The target is a Tox-REase-5 domain-containing protein from Mycobacterium.

Target sequence: MSERAAQYQTQITGHPARTEAYRVDGVDFDGFKDGALIEVKSYYSNLIENGQWKWFFSKQQNLIDQAKNQVRVAKGTPVRWVFAEAETMALMKKMFDDAGLEGMIGYVVVPPQ

Starting minibinder: SQISDIKEFIAENSGGDLEEFRDQLRDLMKVVKGLVPGWKPSAETLAADDEDASDDAVLAAAARFMKDLDRIEAEQKARQ

Computed backbone of the complex, before any changes:
Amino acid sequence: MSERAAQYQTQITGHPARTEAYRVDGVDFDGFKDGALIEVKSYYSNLIENGQWKWFFSKQQNLIDQAKNQVRVAKGTPVRWVFAEAETMALMKKMFDDAGLEGMIGYVVVPPQ
Amino acid sequence: SQISDIKEFIAENSGGDLEEFRDQLRDLMKVVKGLVPGWKPSAETLAADDEDASDDAVLAAAARFMKDLDRIEAEQKARQ
Repeated sequence: MSERAAQYQTQITGHPARTEAYRVDGVDFDGFKDGALIEVKSYYSNLIENGQWKWFFSKQQNLIDQAKNQVRVAKGTPVRWVFAEAETMALMKKMFDDAGLEGMIGYVVVPPQ
Repeated sequence: SQISDIKEFIAENSGGDLEEFRDQLRDLMKVVKGLVPGWKPSAETLAADDEDASDDAVLAAAARFMKDLDRIEAEQKARQ
């Protein structure tokens, strides 16, 4: 994890990055705040062009699997994905909605400080 | 071309956050192995897979990878 990504994760979770993970039934989250399980996604815009993943980006299914596993283990606890970048949020939301997760994840854009 | 797109990304991102760049380099090496099955990365290029690699090692890996991509691109043009 890069330094700026670690700083952003600390901003969102209130915990030093790389020191803590919240594990629920074998699935990790970045934090727990205000009754919601928190996933932090910082900087992906260099992998996005015109609202689409660049053709060589290969982690789309890994992201989808992460989201599906998190929703499955949350068992009704809110899952909130917090993004540093609006274009990243928009693309991941579309990808997750298309994968059957519509309405199952809260999406928030919080600019880095 | 696909090789030129990858070269452009490496050039644009080698001056940025090197932890993020290292992760992208590793993924790009996998993509190039798929595009060019005969390509064998050098030990210097593979050093970027080490999460403890120094910034200098990451930049050296990127530079060596770029040289390989230049050669691959030239070989592809020679076949046309």

Every structure here, and every gain, loss or tie in binding, is a computed estimate rather than a measurement.

What happens with asparagine in place of Phe9 in the binder's first helix and glycine in place of Leu28 in its second? The mutant is a poorer predicted binder than the starting design, which remains the current lead. Phe9 rests against the target's Asn46, Leu47 and Phe56, and Leu28 also meets Phe56. After the swaps, the binder cannot be placed reliably. A small polar group and a residue with no side chain probably cover this greasy patch badly, though the two effects cannot be separated.

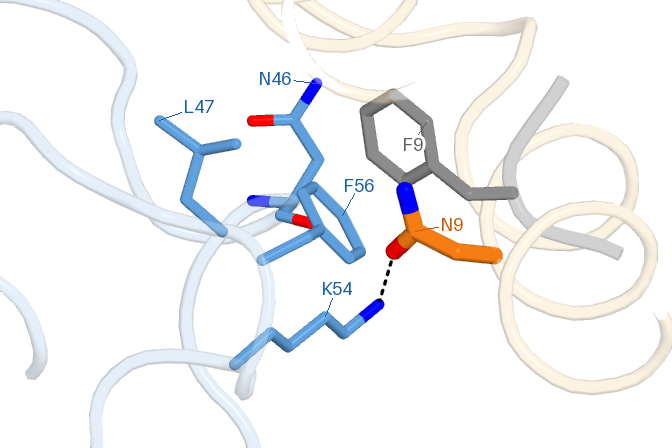
Asparagine (orange) in place of the binder's Phe9 (gray), with the target's Asn46, Leu47, Lys54 and Phe56 in blue. Only one of the repeated predictions is pictured each time, with dashes for its possible hydrogen bonds; the description keeps to bonds found in a majority of the models.

How about arginine in place of Gln2, at the start of the first helix? This gives a better predicted binder, which becomes the current lead. Both side chains lie against the target's Trp55, so the partner is unchanged. Arginine's flat, positively charged tip often pairs well with an aromatic ring, a plausible source of the gain.

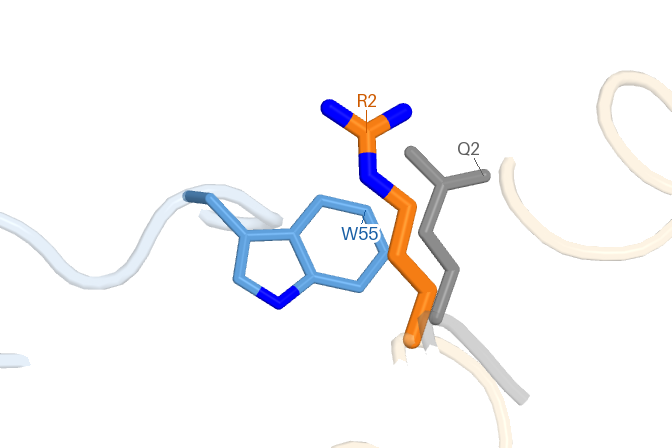
Arginine in place of the binder's Gln2, beside the target's Trp55.

Does aspartate in place of Ala48, in the third helix, make a difference? Predicted binding is about the same, and the swap is not kept. Neither residue makes a lasting contact with the target. Elsewhere, the binder's Glu19 gains a hydrogen bond to the backbone of the target's Ser2, with no evident benefit.

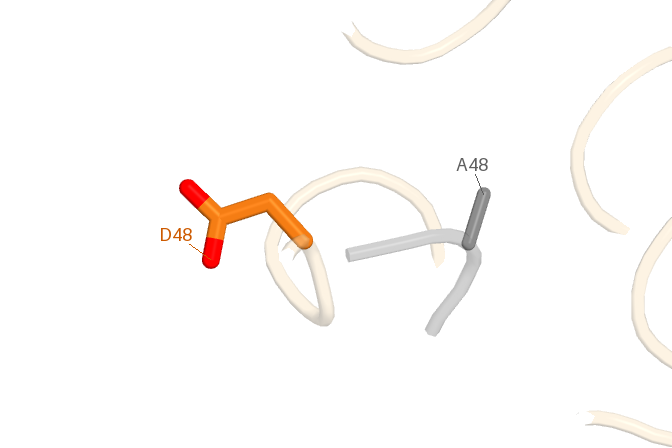
Aspartate in place of the binder's Ala48, with the old binder overlaid on the new pose and no target residue near enough to draw.

What if the first helix takes leucine in place of Asp5 and lysines in place of Ile6 and Phe9? The result is a far poorer predicted binder. In the current lead, Asp5 hydrogen-bonds to the target's Trp55, Ile6 leans on the same residue, and Phe9 covers the target's Leu47 and Phe56. The mutant has no dependable binding position. Losing a hydrogen bond while pushing charges toward a hydrophobic surface is a likely cause, but no single swap can be blamed.

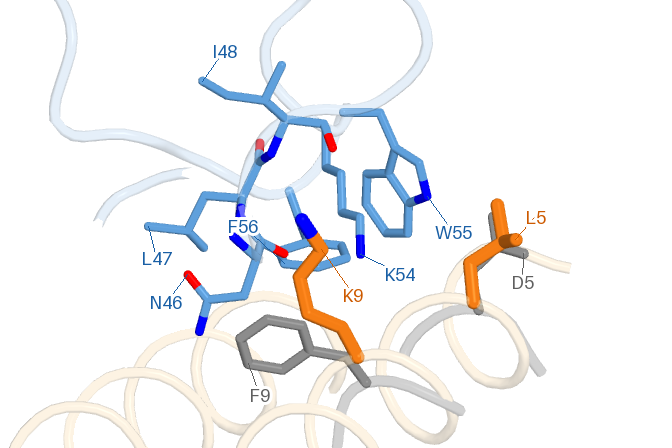
Lysine in place of the binder's Phe9 and leucine in place of its Asp5, overlaid on the earlier pose near target residues including Leu47, Trp55 and Phe56.

What does proline in place of Glu20 do to the second helix's fit? It makes a poorer predicted binder, so the current lead stands. Glu20 hydrogen-bonds to the target's Ser2 and forms a salt bridge with its Arg4, whereas the proline mutant's placement is uncertain. Proline can make neither side-chain interaction, and because it lacks a backbone amide hydrogen, it may also disturb the helix.

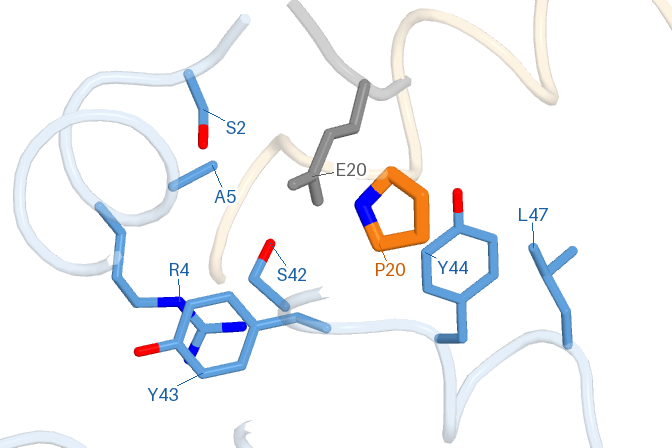
Proline in place of the binder's Glu20, with target residues including Ser2, Arg4 and Tyr43.

And tryptophan in place of that same Glu20? This mutant is a comparable predicted binder, and glutamate stays. Tryptophan gives up the target's Ser2 and Arg4 and settles against its Asn46 and Leu47. Meanwhile, the binder's Glu19 gains a salt bridge to the target's Arg18, the binder's Lys30 sits near the like-charged target Lys59, and the binder's Val31 leaves the target's Phe56. The Arg4 salt bridge thus looks replaceable, suggesting that proline suffers from its backbone effects or from offering nothing in exchange.

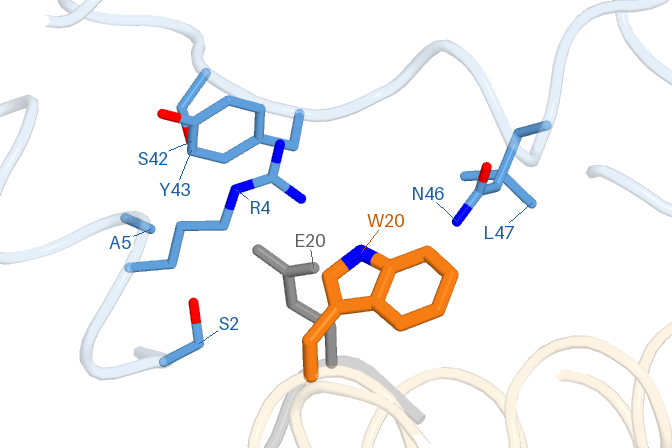
Tryptophan in place of the binder's Glu20, with target residues including Ser2, Arg4, Asn46 and Leu47.

How does the binder fare with histidine in place of Arg2 and methionine in place of Asp17, in the loop after the first helix? It is a much poorer predicted binder. Arg2 had been lying against the target's Trp55 and Asp17 against its Ser2, and no trustworthy arrangement emerges without them. Each swap removes a charge from a different part of the interface, and either or both could be responsible.

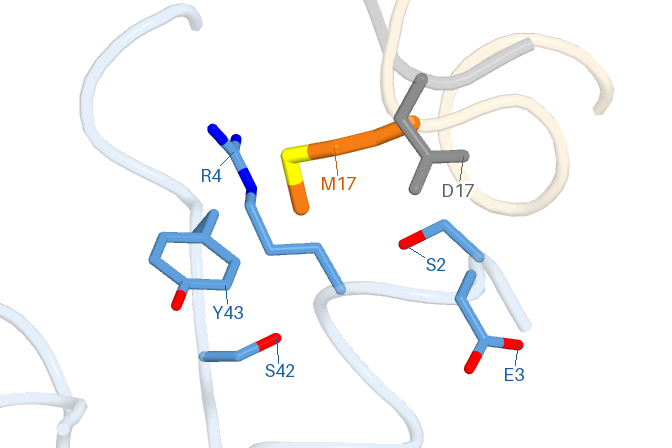
Methionine in place of the binder's Asp17, with target residues including Ser2, Glu3 and Arg4.

What comes of tryptophan in place of Phe9, together with lysine in place of Leu18 in the second helix? The pair yields a better predicted binder, and both swaps enter the current lead. Trp9 still covers the target's Leu47 and Phe56 and adds a hydrogen bond to the backbone of its Asn46, something phenylalanine's ring cannot donate. Lys18, like the leucine before it, has no steady partner on the target.

Other binder residues adjust too: Glu19 hydrogen-bonds to the backbone of the target's Met1, Gln24 meets the target's Leu47, and Val31 loses touch with the target's Phe56. Trp9 offers an appealing explanation, but neither swap is tested alone.

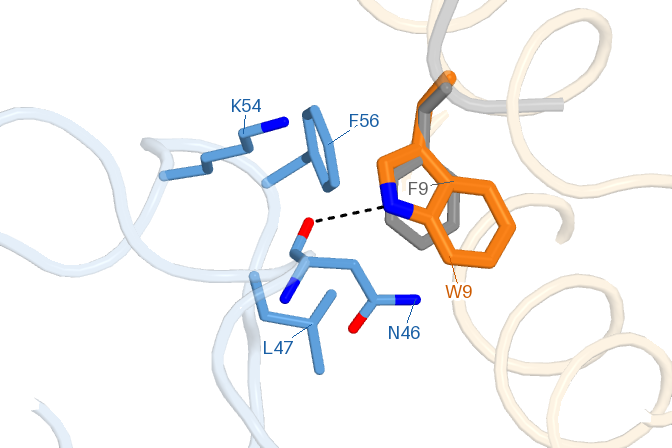
Tryptophan in place of the binder's Phe9, with the target's Asn46, Leu47, Lys54 and Phe56.

What is the effect of leucine in place of Arg2? The mutant is a far poorer predicted binder, and arginine stays. Leucine still touches the target's Trp55, so the contacts alone do not explain the drop. With arginine outperforming both glutamine and leucine, a reasonable inference is that this spot prefers a long, positively charged side chain to one that is merely polar or greasy.

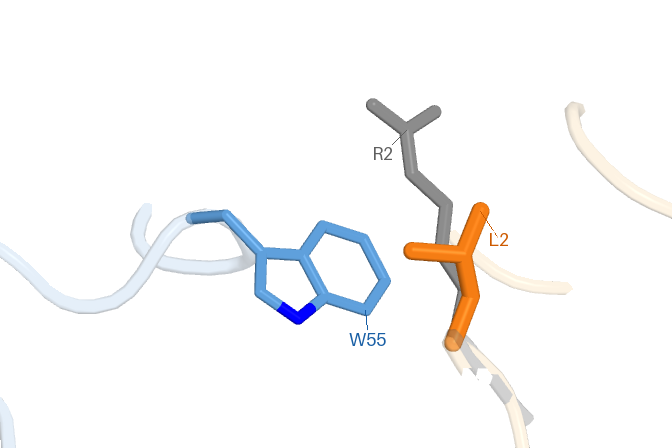
Leucine in place of the binder's Arg2, beside the target's Trp55.

How does the loop respond to serine in place of Asp17? This single swap produces a much poorer predicted binder. Aspartate sits against the target's Ser2, while serine only grazes that residue and the target's Arg4. The binder's Glu19 also loses its hydrogen bond to the target's Met1. Aspartate's charge may suit the nearby Arg4 or help shape the loop, though the contact changes are modest for so large an effect.

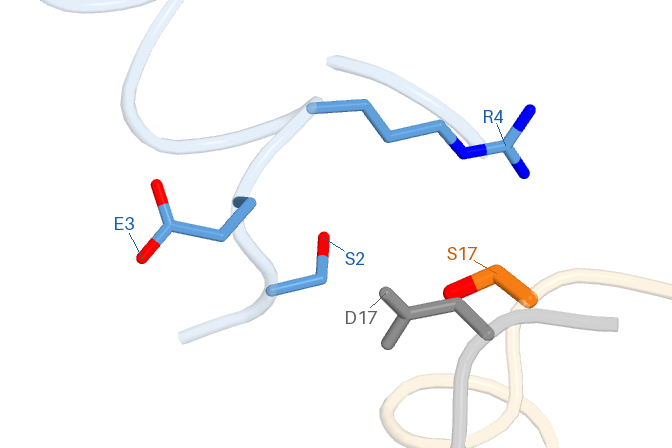
Serine in place of the binder's Asp17, with the target's Ser2, Glu3 and Arg4.

What about tryptophan in place of Arg2, tyrosine in place of Trp9 and, in the second helix, arginine in place of Asp27? Together they make a far poorer predicted binder. The current lead uses these positions to reach the target's Trp55, the patch around its Leu47, and its Lys59, respectively. Where the mutant sits is unclear. Arg27 would turn a salt bridge with Lys59 into a meeting of like charges, although the other swaps may matter as much.

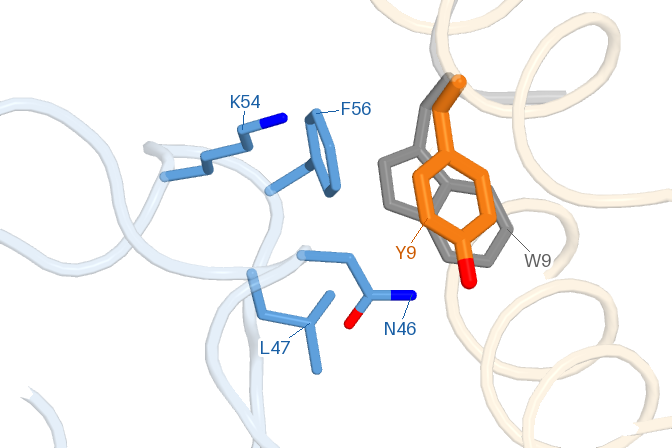
Tyrosine in place of the binder's Trp9, overlaid on the earlier pose with the target's Asn46, Leu47, Lys54 and Phe56.

Suppose the second helix carries alanine in place of Leu28 and valine in place of Leu35? That mutant is a much poorer predicted binder than the current lead. Leu28 presses against the target's Phe56 and Leu35 against its Trp55, and with both shortened, no convincing complex emerges. The replacements are still hydrophobic, which suggests that reach matters as well as greasiness at one or both positions.

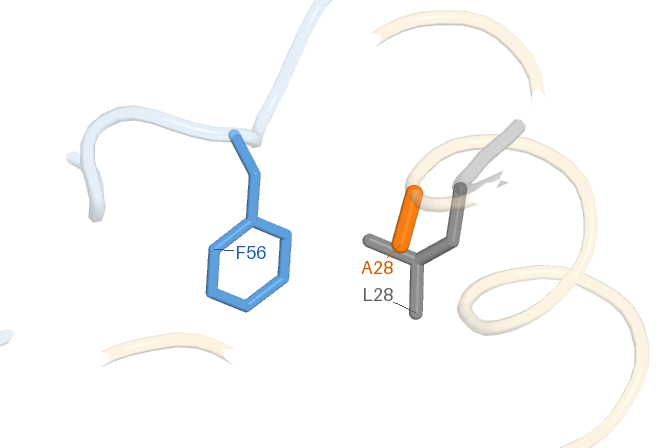
Alanine in place of the binder's Leu28, beside the target's Phe56.

Where do methionine in place of Arg2, tyrosine in place of Trp9 and tyrosine in place of Asp17 leave the design? They leave it a far poorer predicted binder. The original residues meet the target at Trp55, around Leu47 and at Ser2, but the mutant's position is too uncertain to assign new contacts. The result agrees with the single swaps at binder positions 2 and 17, so it says little about Tyr9 itself.

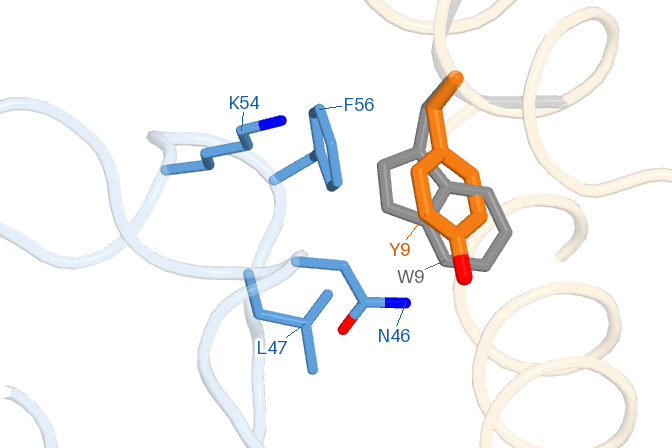
Tyrosine in place of the binder's Trp9 in this mutant, set on the earlier pose beside the target's Asn46, Leu47, Lys54 and Phe56.

What follows from glutamine in place of Asp17, threonine in place of Asp27 and alanine in place of Val31, across the loop and second helix? A much poorer predicted binder results, and the current lead is unchanged. Before the swaps, Asp17 touches the target's Ser2, Asp27 pairs with its Lys59 and Val31 rests on its Trp55. Afterward, the binder finds no reliable seat. Lost negative charge and reduced hydrophobic cover could both contribute.

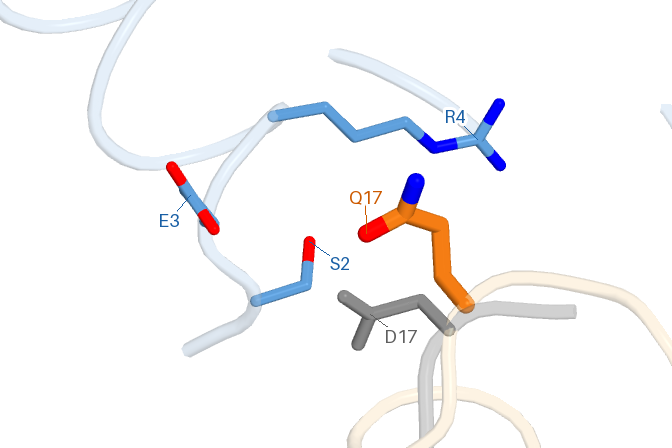
Glutamine in place of the binder's Asp17, with the target's Ser2, Glu3 and Arg4.

How do glutamate in place of Asp23, in the second helix, and serine in place of Thr45, in the third, work out? The mutant is a better predicted binder and takes over as the current lead. Asp23 has no steady target contact, while the longer Glu23 just brushes the target's Met1. Binder position 45 has no lasting contact either way. The extra reach may help, but the evidence is thin and the swaps are not separated. The binder's Glu19 loses its hydrogen bond to Met1 here too, so that bond seems dispensable.

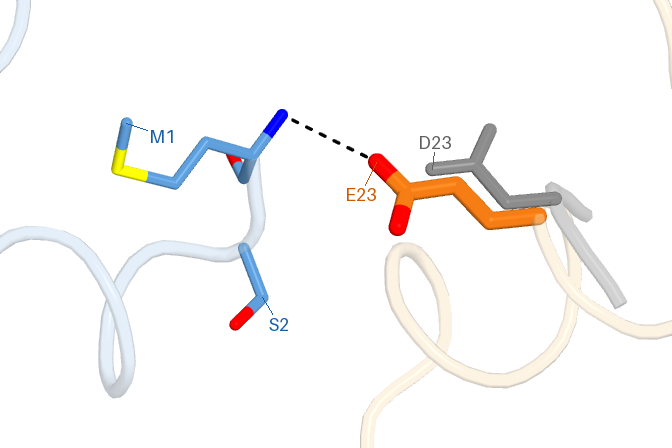
Glutamate in place of the binder's Asp23, with the target's Met1 and Ser2.

What if the second helix has lysine in place of Gln24 and glutamate in place of Asp27? This is a far poorer predicted binder. Gln24 lies against the target's Leu47 and Asp27 forms the salt bridge to its Lys59, but the mutant cannot be positioned with any certainty. Glutamate preserves the negative charge, so the trouble may be its extra length, the new positive charge beside a hydrophobic residue, or both.

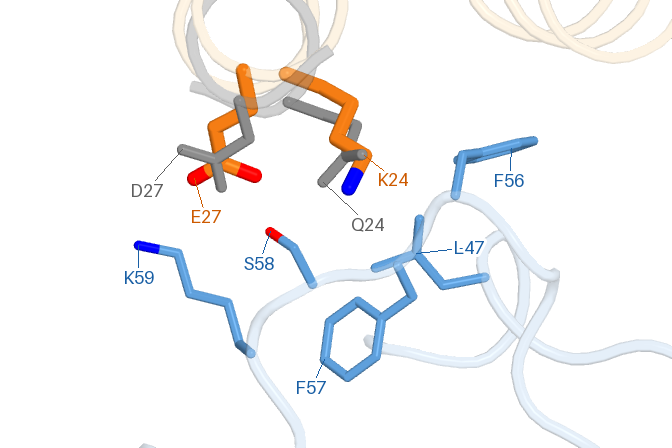
Lysine in place of the binder's Gln24 and glutamate in place of its Asp27, with target residues including Leu47, Phe56 and Lys59.

What does asparagine in place of Val31 bring? It turns the design into a much poorer predicted binder. Valine contacts the target's Trp55, whereas asparagine meets its Phe56 instead, and the binder's Ile6 loses its own contact with Phe56. A polar amide is probably a bad match for these aromatic rings, where it would shed water with few hydrogen bonds in return.

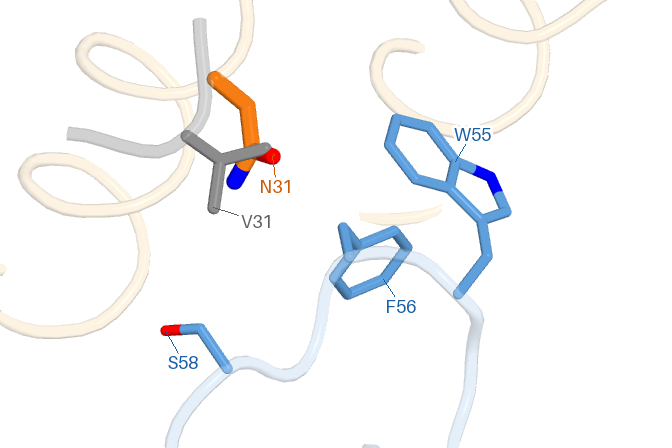
Asparagine in place of the binder's Val31, with the target's Trp55, Phe56 and Ser58.

What happens with lysine in place of Glu8 in the first helix, plus tyrosine in place of Trp39 and glycine in place of Asp52 in the loops? The combination is a better predicted binder, and all three swaps are kept. None of these positions has a steady target contact before or after, so direct contacts do not explain the gain. A less negative overall charge or altered loop geometry might play a part.

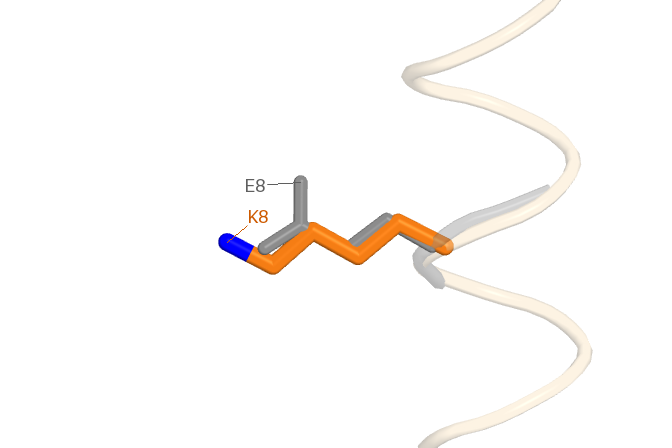
Lysine in place of the binder's Glu8, with no target residue near enough to draw.

That mutant is the best design overall and a far better predicted binder than the start, with a confidently modelled interface. It carries forward Arg2, Lys8, Trp9, Lys18, Glu23, Tyr39, Ser45 and Gly52.

Final minibinder: SRISDIKKWIAENSGGDKEEFREQLRDLMKVVKGLVPGYKPSAESLAADDEGASDDAVLAAAARFMKDLDRIEAEQKARQ

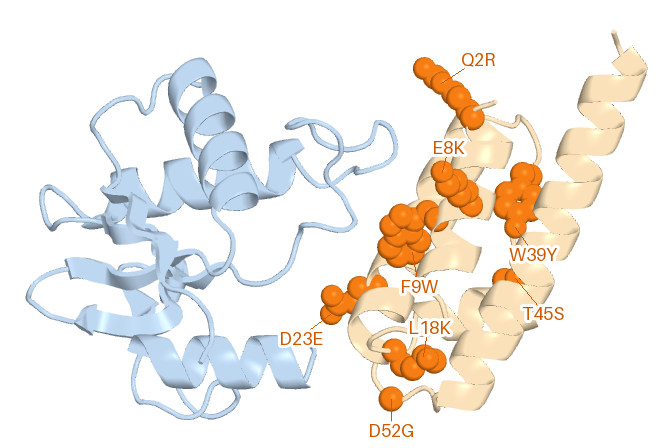
The whole final complex, with the target in pale blue, the binder in pale orange and the side chains that differ from the start as orange spheres.

The predictions favor a binder that covers the target's Leu47, Trp55 and Phe56 with its first two helices. Around Trp55, they favor arginine at binder position 2, supported by a hydrogen-bonding Asp5 and hydrophobic Ile6, Val31 and Leu35. For Leu47 and Phe56, the best design uses Gln24, Leu28 and a large aromatic at position 9, where tryptophan also hydrogen-bonds to the backbone of the target's Asn46. The binder's Asn13 hydrogen-bonds to that residue too.

Around this patch, the predictions favor acidic side chains on the binder. Asp27 pairs with the target's Lys59, and Glu20 engages the target's Ser2 and Arg4, although tryptophan does about as well there. Glu19 and Glu23 meet the target's Met1, with Glu23 hydrogen-bonding to its backbone in the final model. Aspartate is also favored at binder position 17, even though it is not among the final design's steady contacts.

The clearest things to avoid, each predicted to weaken binding on its own, are leucine at binder position 2, serine at 17, proline at 20 and asparagine at 31. Combined swaps add more tentative warnings against small polar or charged residues at 9, shorter side chains at 28 and 35, and positive charge at 24 or 27.